Nanobody substitutions against a Lactobacillus helsingborgensis UTRA domain protein

The target is a UTRA domain-containing protein from Lactobacillus helsingborgensis, possibly a single domain of it. The site consists of beta strands and adjoining loops, where aromatic and aliphatic side chains lie among charged ones. Nothing here has been assayed: the structures and all effects on binding are a model's predictions.

Target sequence: MAESGWIETGRIHYGSDNPYYFEIYHFEKEYLPETLNRNFSEESLRVFLDKTYNIQWSYALQESHSIVSDKQISELLKVEQGTLILWIKRVSFDIHDSPREYVNTYYLADKYYLEIELTI

Starting nanobody: EVQLVESGGGVVQPGGSLRLSCAASGSDFRAIISAWYRQAPGKQRELVALIAEGDFIYSADSVKGRFTISRVNAKDTVYLQMNSLRPEDTALYYCYMLLKIGGTFLDYWGQGTLVTVSS

Here is the predicted structure of the unmutated complex.
Amino acid sequence: MAESGWIETGRIHYGSDNPYYFEIYHFEKEYLPETLNRNFSEESLRVFLDKTYNIQWSYALQESHSIVSDKQISELLKVEQGTLILWIKRVSFDIHDSPREYVNTYYLADKYYLEIELTI
Amino acid sequence: EVQLVESGGGVVQPGGSLRLSCAASGSDFRAIISAWYRQAPGKQRELVALIAEGDFIYSADSVKGRFTISRVNAKDTVYLQMNSLRPEDTALYYCYMLLKIGGTFLDYWGQGTLVTVSS
Repeated sequence: MAESGWIETGRIHYGSDNPYYFEIYHFEKEYLPETLNRNFSEESLRVFLDKTYNIQWSYALQESHSIVSDKQISELLKVEQGTLILWIKRVSFDIHDSPREYVNTYYLADKYYLEIELTI
Repeated sequence: EVQLVESGGGVVQPGGSLRLSCAASGSDFRAIISAWYRQAPGKQRELVALIAEGDFIYSADSVKGRFTISRVNAKDTVYLQMNSLRPEDTALYYCYMLLKIGGTFLDYWGQGTLVTVSS
């Protein structure tokens, strides 16, 4: 039988030649061989998981935080300590309310913004 | 061999309060996600409240302002404080946790604790 459980993986994403953001991903181990051998954007990964593993995504819960980079974040993003970071935390759920993904993403704040459209 | 043990369920009148607790057995784990779900007879299981590492907290709209999820500093026990209980809160309440144990991340479900709100 396949081993059950989740995995934690880190990825650094580049614009041109410079780091742009990095993320720490948690998701089920079952998807590991396919996800690690592909270069996905975050949205492409969700579409792939839906099509390949029938993860019927329903909604996500997200928090956005402003922080300053510590030593570790600064080394990963090749910036000085104390650089402004937009920190996004997200839990994503399937149609059965089961959490299927937990992601922490760290963006260089001067190179990224959130655009939100609210409807009533 | 981690097991989640829920407690605190029972019978209570409308307007009353209960505090559910969920303890994970074992040592040296880190809780990534902890949550309470509930399932009423004939209905689908639904998320009630969630707390994730880094102080991410969520409560469903149906319980917002009445139920509060929390955890102790050791991250081995998760609570659901339920105030102003209503008959529609009657359900089997399940604990869920995603734990890091050593180098492994595993999720667990409890067996459930019954909450009955009736006159």

Numbering is sequential along each chain, not by an antibody scheme. At the start, the binder's CDR1 and CDR2 loops meet the strands around target Tyr102 and Leu61, CDR3 lies beside target Trp6, and the framework holds the loop at target Asp97. Each variant is compared with the parent sequence, the best design so far.

The first variant changes Ala52 to Val in CDR2, where alanine rests against target Tyr102. It ranks better and becomes the parent sequence. Valine keeps that contact and may fill the space beside the ring more fully. Binder Glu53 now hydrogen bonds to Tyr102 through its side chain instead of its backbone, and binder Asp55 gains a salt bridge to target Lys89. Binder Arg30 loses its bridge to target Glu8, and binder Phe56 leaves target Val91.

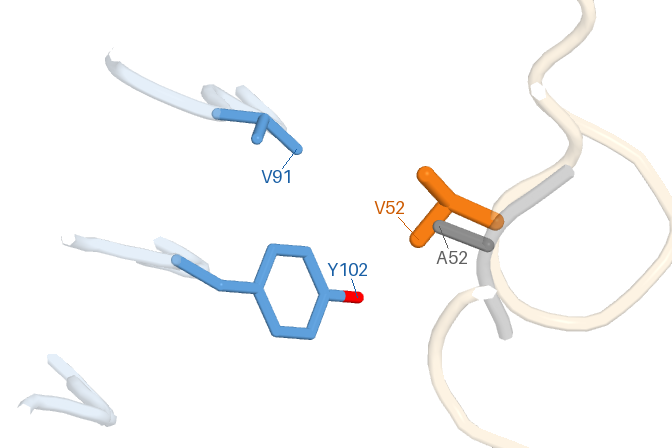
Ala52 to Val, with the old side chain gray, the new one orange, and target Val91 and Tyr102 blue. The close-ups each come from a single predicted structure, whose polar contacts are dashed; a bond that most other predictions lack is treated as absent in the text.

Tyr58 to Asp replaces a CDR2 ring lying on target Leu61. The modelled interaction gets weaker. Aspartate still reaches the leucine, but a small charged group is probably a poor partner for hydrocarbon.

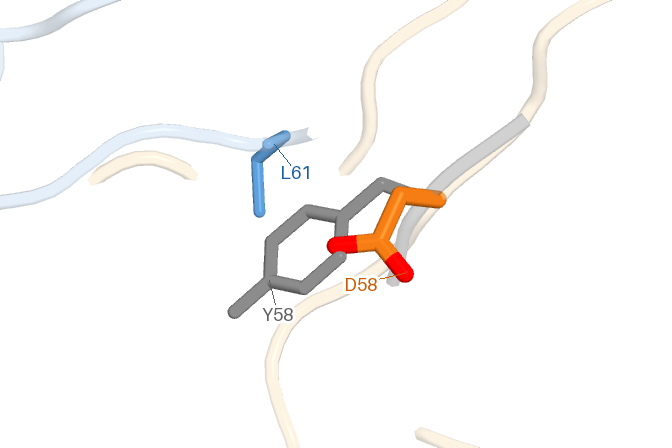
Tyr58 to Asp beside target Leu61.

Glu53 to Leu, Ile57 to Ser and Tyr58 to Trp come together in CDR2. The glutamate bonds to target Tyr102, the isoleucine grazes Glu63, and the tyrosine meets Leu61. By the model, this variant is far less likely to bind. It cannot be placed reliably, so no contacts are available to explain why.

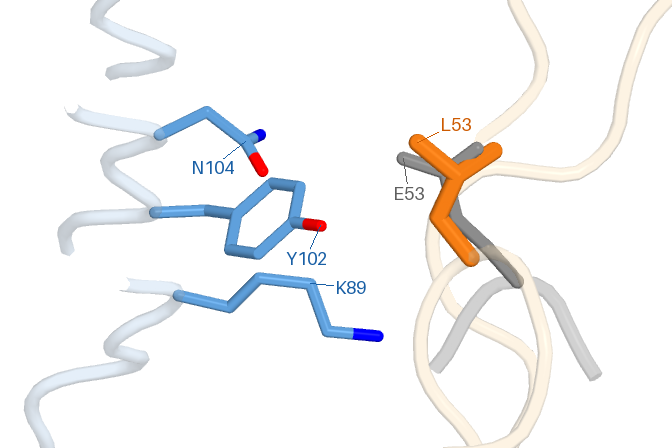
Glu53 to Leu near target Lys89, Tyr102 and Asn104.

Phe56 to Tyr in CDR2 is paired with Leu106 to Tyr in CDR3. The phenylalanine covers target Leu61, Gln62, Glu63 and Lys89, while the leucine skims Ser4 and Gly5. The pair ranks far worse, with no dependable binding geometry. Either tyrosine could be a poor fit.

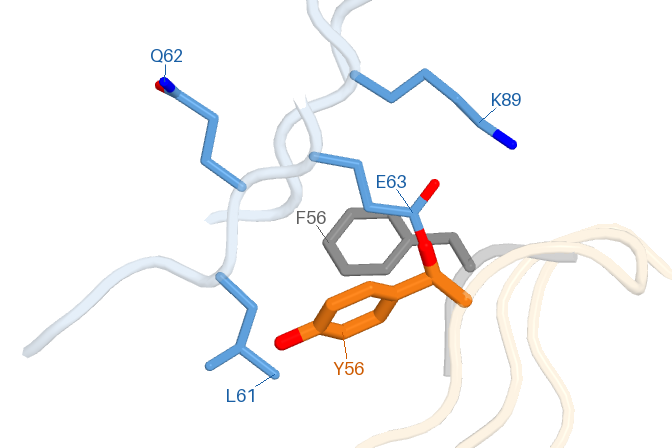
Phe56 to Tyr among target Leu61, Gln62, Glu63 and Lys89.

Phe56 to His alters the same patch, joined by Leu98 to Val and Phe105 to Asp in CDR3. Both CDR3 residues touch target Trp6, and the phenylalanine also bonds to it backbone to backbone and contacts target Glu8 and His26. The variant falls far behind in the prediction, and its placement is uncertain. Lost hydrophobic surface and an acid near Glu8 are plausible causes.

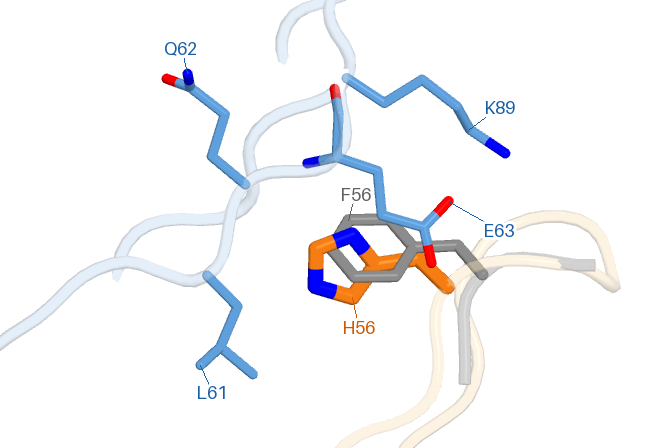
Phe56 to His with target Leu61, Gln62, Glu63 and Lys89.

Next come Val52 to Ile, against target Tyr102, and Tyr96 to Glu, where a CDR3 ring leans on target Pro99. A much weaker binder is expected, and no convincing complex emerges. Isoleucine may crowd its site, or glutamate may be a poor replacement for a ring against proline.

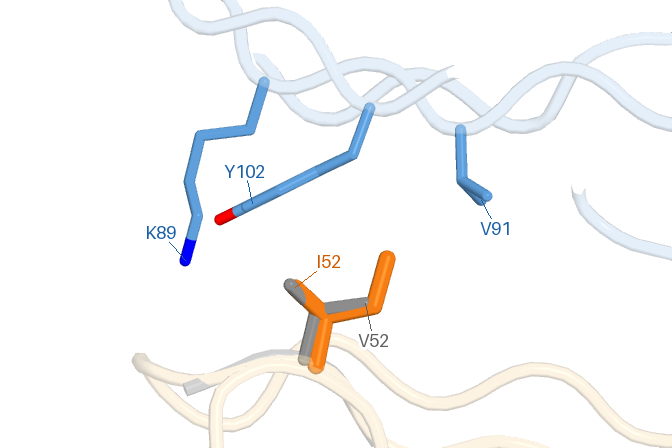
Val52 to Ile near target Lys89, Val91 and Tyr102.

Glu53 to Asn shortens a partner of target Tyr102, and Tyr108 to Val changes a CDR3 residue with no consistent target contact. The ranking is far worse. The model settles on no clear arrangement, leaving the cause open.

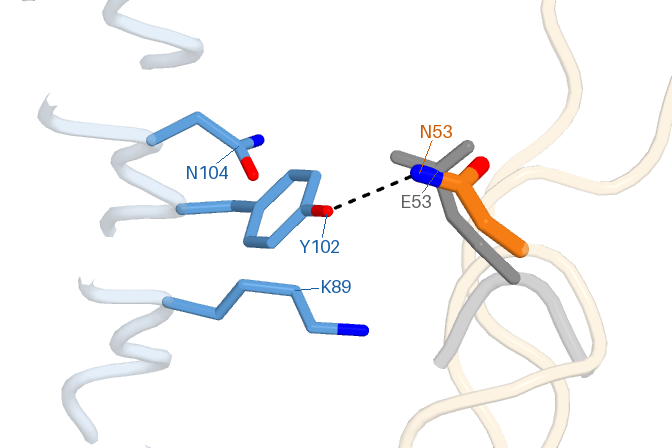
Glu53 to Asn beside target Lys89, Tyr102 and Asn104.

Tyr58 to Met and Phe105 to Asn replace two rings, one on target Leu61 and the other on Trp6, Glu8 and His26. Predicted binding becomes far less likely, with no trustworthy orientation. Asparagine may be too small and polar to cover its patch, though its effect is not isolated.

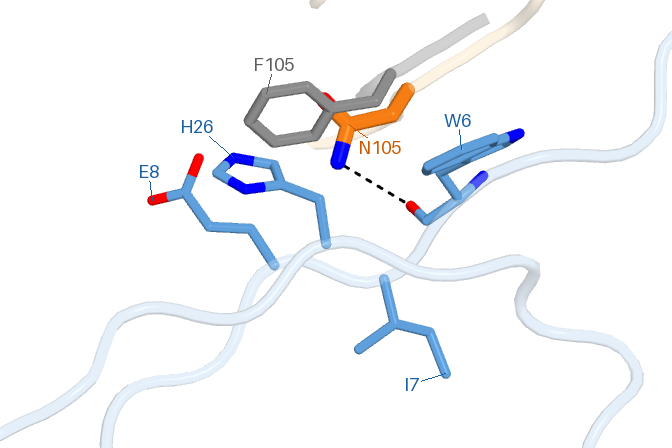
Phe105 to Asn with target Trp6, Ile7, Glu8 and His26.

Leu98 to Val now appears alone, at its contact with target Trp6. It ranks far worse. Valine still touches the tryptophan, as binder Ile33 now does, and binder Asp107 bonds to target Ser4, while binder Tyr37 loses its packing against target Asp97. These shifts hardly explain so large a drop; perhaps the shorter, beta-branched side chain fits the indole less well.

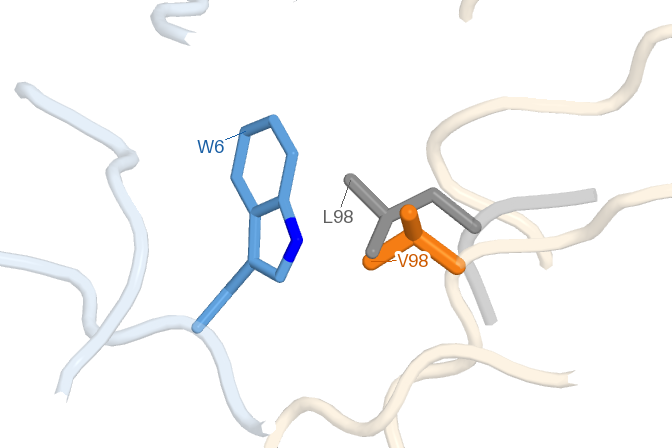
Leu98 to Val against target Trp6.

Phe56 to Met and Phe105 to Tyr change the residues covering the target's Leu61 and Trp6 patches, respectively. The prediction is about level, and the parent sequence stays. Both new residues keep the old contacts, the tyrosine adds a hydrogen bond to target Glu8, and binder Asp107 bonds to target Ser4. Extra hydrogen bonds bring no evident net gain here.

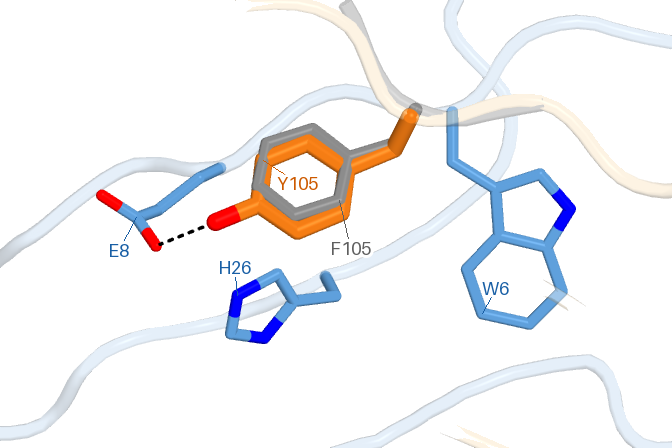
Phe105 to Tyr beside target Trp6, Glu8 and His26.

Val52 to Ala, Asp55 to Gly and Phe56 to Met alter CDR2 where it meets target Tyr102, Lys89 and the Leu61 patch. The modelled interaction gets much weaker, and the complex is poorly defined. Undoing the earlier valine gain probably contributes, and glycine may loosen the loop.

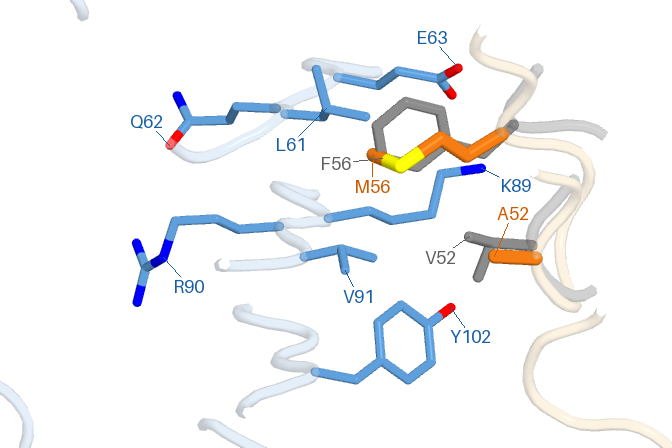
Phe56 to Met and Val52 to Ala, with target residues including Leu61, Lys89 and Tyr102.

Leu106 to Trp and Asp107 to Ser change CDR3 neighbours that only brush the target, at Ser4 and Gly5 and at Ser4 and Trp6. The variant comes out ahead in the prediction, and both substitutions enter the parent sequence. The new tryptophan lies over Ser4 and Gly5, while the serine pairs with the Ser4 backbone and both touches and hydrogen bonds to Trp6. Binder Trp109 gains a backbone bond to target Ala2, and binder Gln3 and Tyr108 reach target Met1 and Glu3. Closer pairing along this strand seems to outweigh the loss of target Lys89 contacts by binder Asp55 and Phe56.

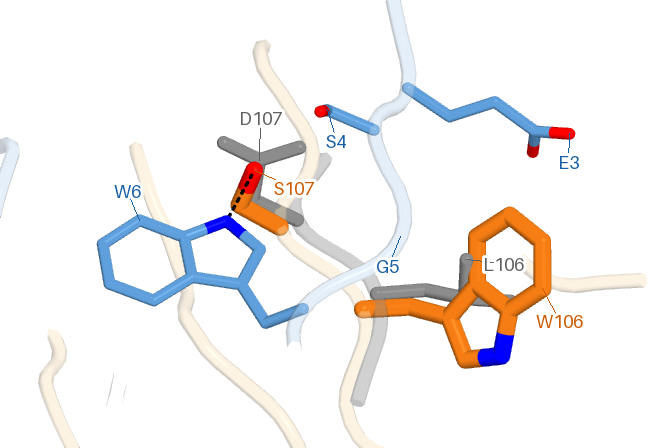
Leu106 to Trp and Asp107 to Ser along target Glu3, Ser4, Gly5 and Trp6.

Glu53 to Gln, Leu98 to Met and Tyr108 to Gly follow. The glutamate now only grazes target Lys89 and Tyr102, the leucine meets Trp6, and the tyrosine rests on Glu3. This combination ranks far worse. The glutamine's backbone bonds to Lys89 and methionine adds target His26, but binder Trp106 and Gln3 lose their packing. A flexible glycine may unsettle that stretch, although the other substitutions could also be responsible.

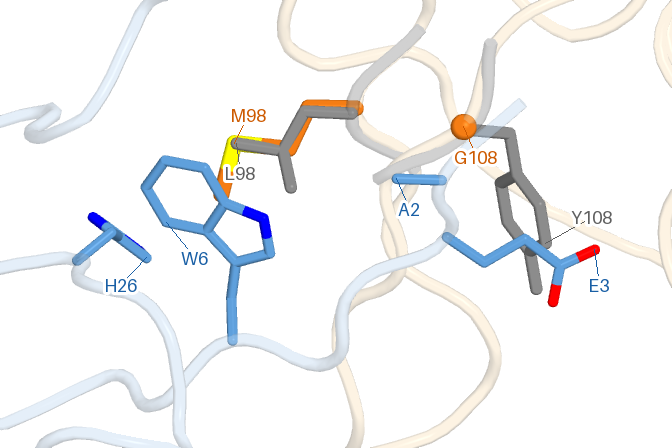
Leu98 to Met and Tyr108 to Gly with target Ala2, Glu3, Trp6 and His26.

Glu53 to Gln, beside target Lys89 and Tyr102, returns with Tyr108 to Phe, on target Glu3. The model puts this variant far behind. Both positions keep their contacts, but binder Trp109 loses its bond to target Ala2, and binder Asp55 regains target Lys89 while nearing the like-charged Glu63. These indirect changes may account for part of the drop.

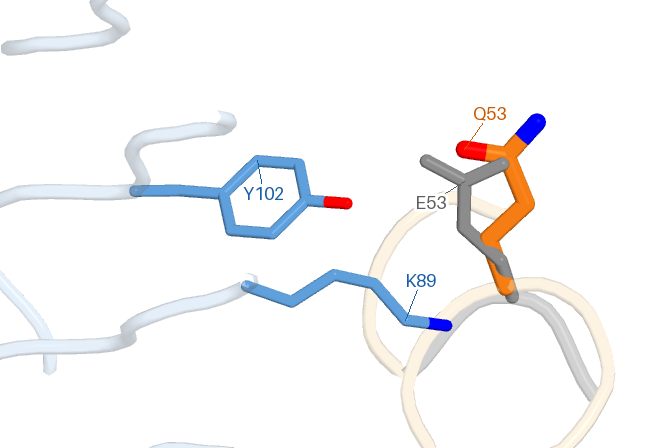
Glu53 to Gln near target Lys89 and Tyr102.

Phe56 to Met, over target Leu61, Gln62 and Glu63, is combined with Tyr108 to Thr, on target Glu3. The result is expected to be a weaker binder. Methionine holds the same patch, whereas threonine scarcely reaches Glu3. Binder Glu53 settles against target Tyr102, and binder Asp55 again sits near both target Lys89 and Glu63, so repulsion between acids may contribute.

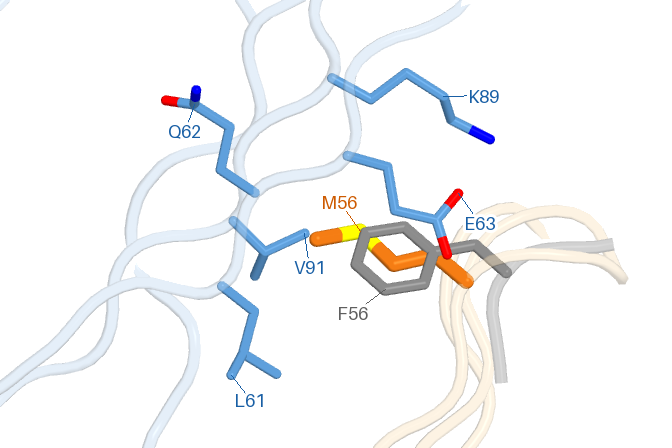
Phe56 to Met with target Leu61, Gln62, Glu63, Lys89 and Val91.

Val52 to Ala and Tyr58 to Phe change the partners of target Tyr102 and Leu61, while Thr104 to Glu changes a CDR3 residue without a lasting contact. The variant ranks worse. Phenylalanine keeps Leu61 and glutamate finds no stable partner, but alanine loses Tyr102, consistent with the earlier preference for valine.

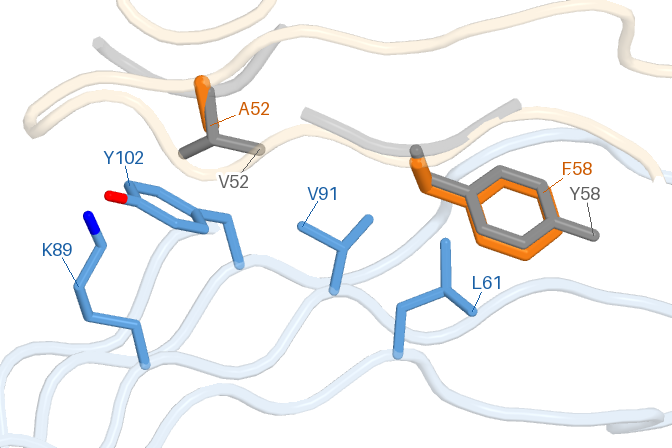
Val52 to Ala and Tyr58 to Phe near target Leu61, Lys89, Val91 and Tyr102.

Ile32 to Leu in CDR1 accompanies Phe56 to Met and Tyr108 to Met. The old residues contact target Tyr102, the Leu61 patch and Glu3, respectively. By the model, the variant is more likely to bind, and all three substitutions are kept. Leucine spans target His26 and Tyr102, and binder Met56 adds target Lys89. Binder Met108 only skims target Ala2 and Glu3, and binder Gln3 and Arg45 release target Met1 and Ser98. Broader coverage of the strands may explain the gain, but no single substitution can be credited.

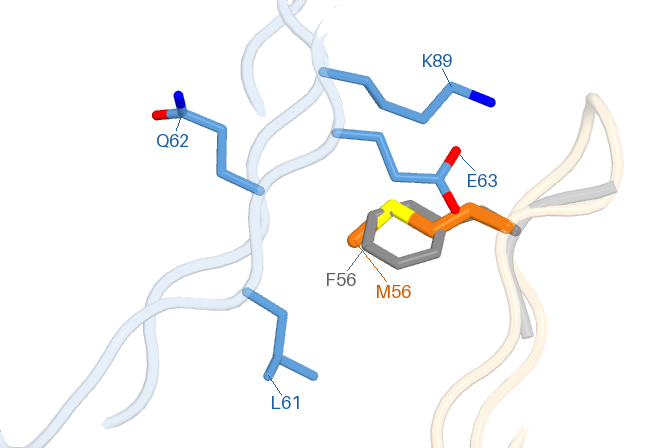
Phe56 to Met against target Leu61, Gln62, Glu63 and Lys89.

This variant is the best overall, carrying Ile32 to Leu, Ala52 to Val, Phe56 to Met, Leu106 to Trp, Asp107 to Ser and Tyr108 to Met. It ranks far better than the start, and its predicted interface is moderately confident.

Final sequence: EVQLVESGGGVVQPGGSLRLSCAASGSDFRALISAWYRQAPGKQRELVALIVEGDMIYSADSVKGRFTISRVNAKDTVYLQMNSLRPEDTALYYCYMLLKIGGTFWSMWGQGTLVTVSS

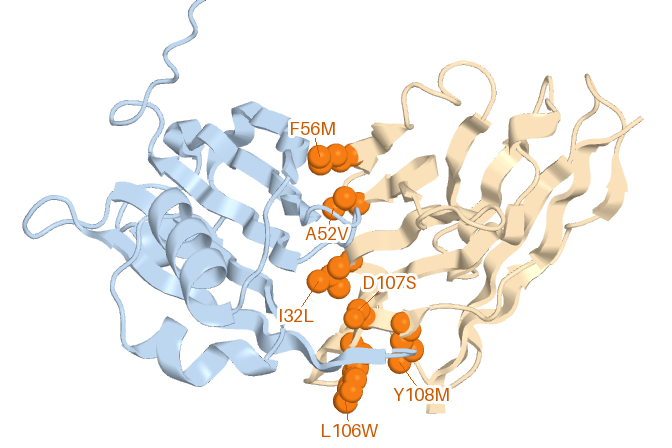
The final complex, with the target pale blue, the binder pale orange, and side chains that differ from the start as orange spheres.

The predictions favor a binder that covers the target's strands with well-fitted, largely nonpolar side chains. Binder Leu32 and Val52 meet target Tyr102, while Met or Phe at binder position 56 and Tyr58 cover target Leu61. Around target Trp6, they favor binder Leu98 and an aromatic ring at 105. Binder Trp106 and Ser107 together extend the interface along the target's N-terminal strand, with backbone bonds from Ser107 and Trp109. Binder Tyr37, Leu47 and Tyr96 hold the target loop at Asp97 and Pro99.

The clearest things to avoid in the binder are valine at 98, aspartate at 58 and alanine at 52. Every variant that replaces Glu53 or puts a small polar residue at 105 also ranks far worse, though always alongside other substitutions. An added hydrogen bond or salt bridge does not reliably strengthen predicted binding; close fit and backbone pairing appear to matter more.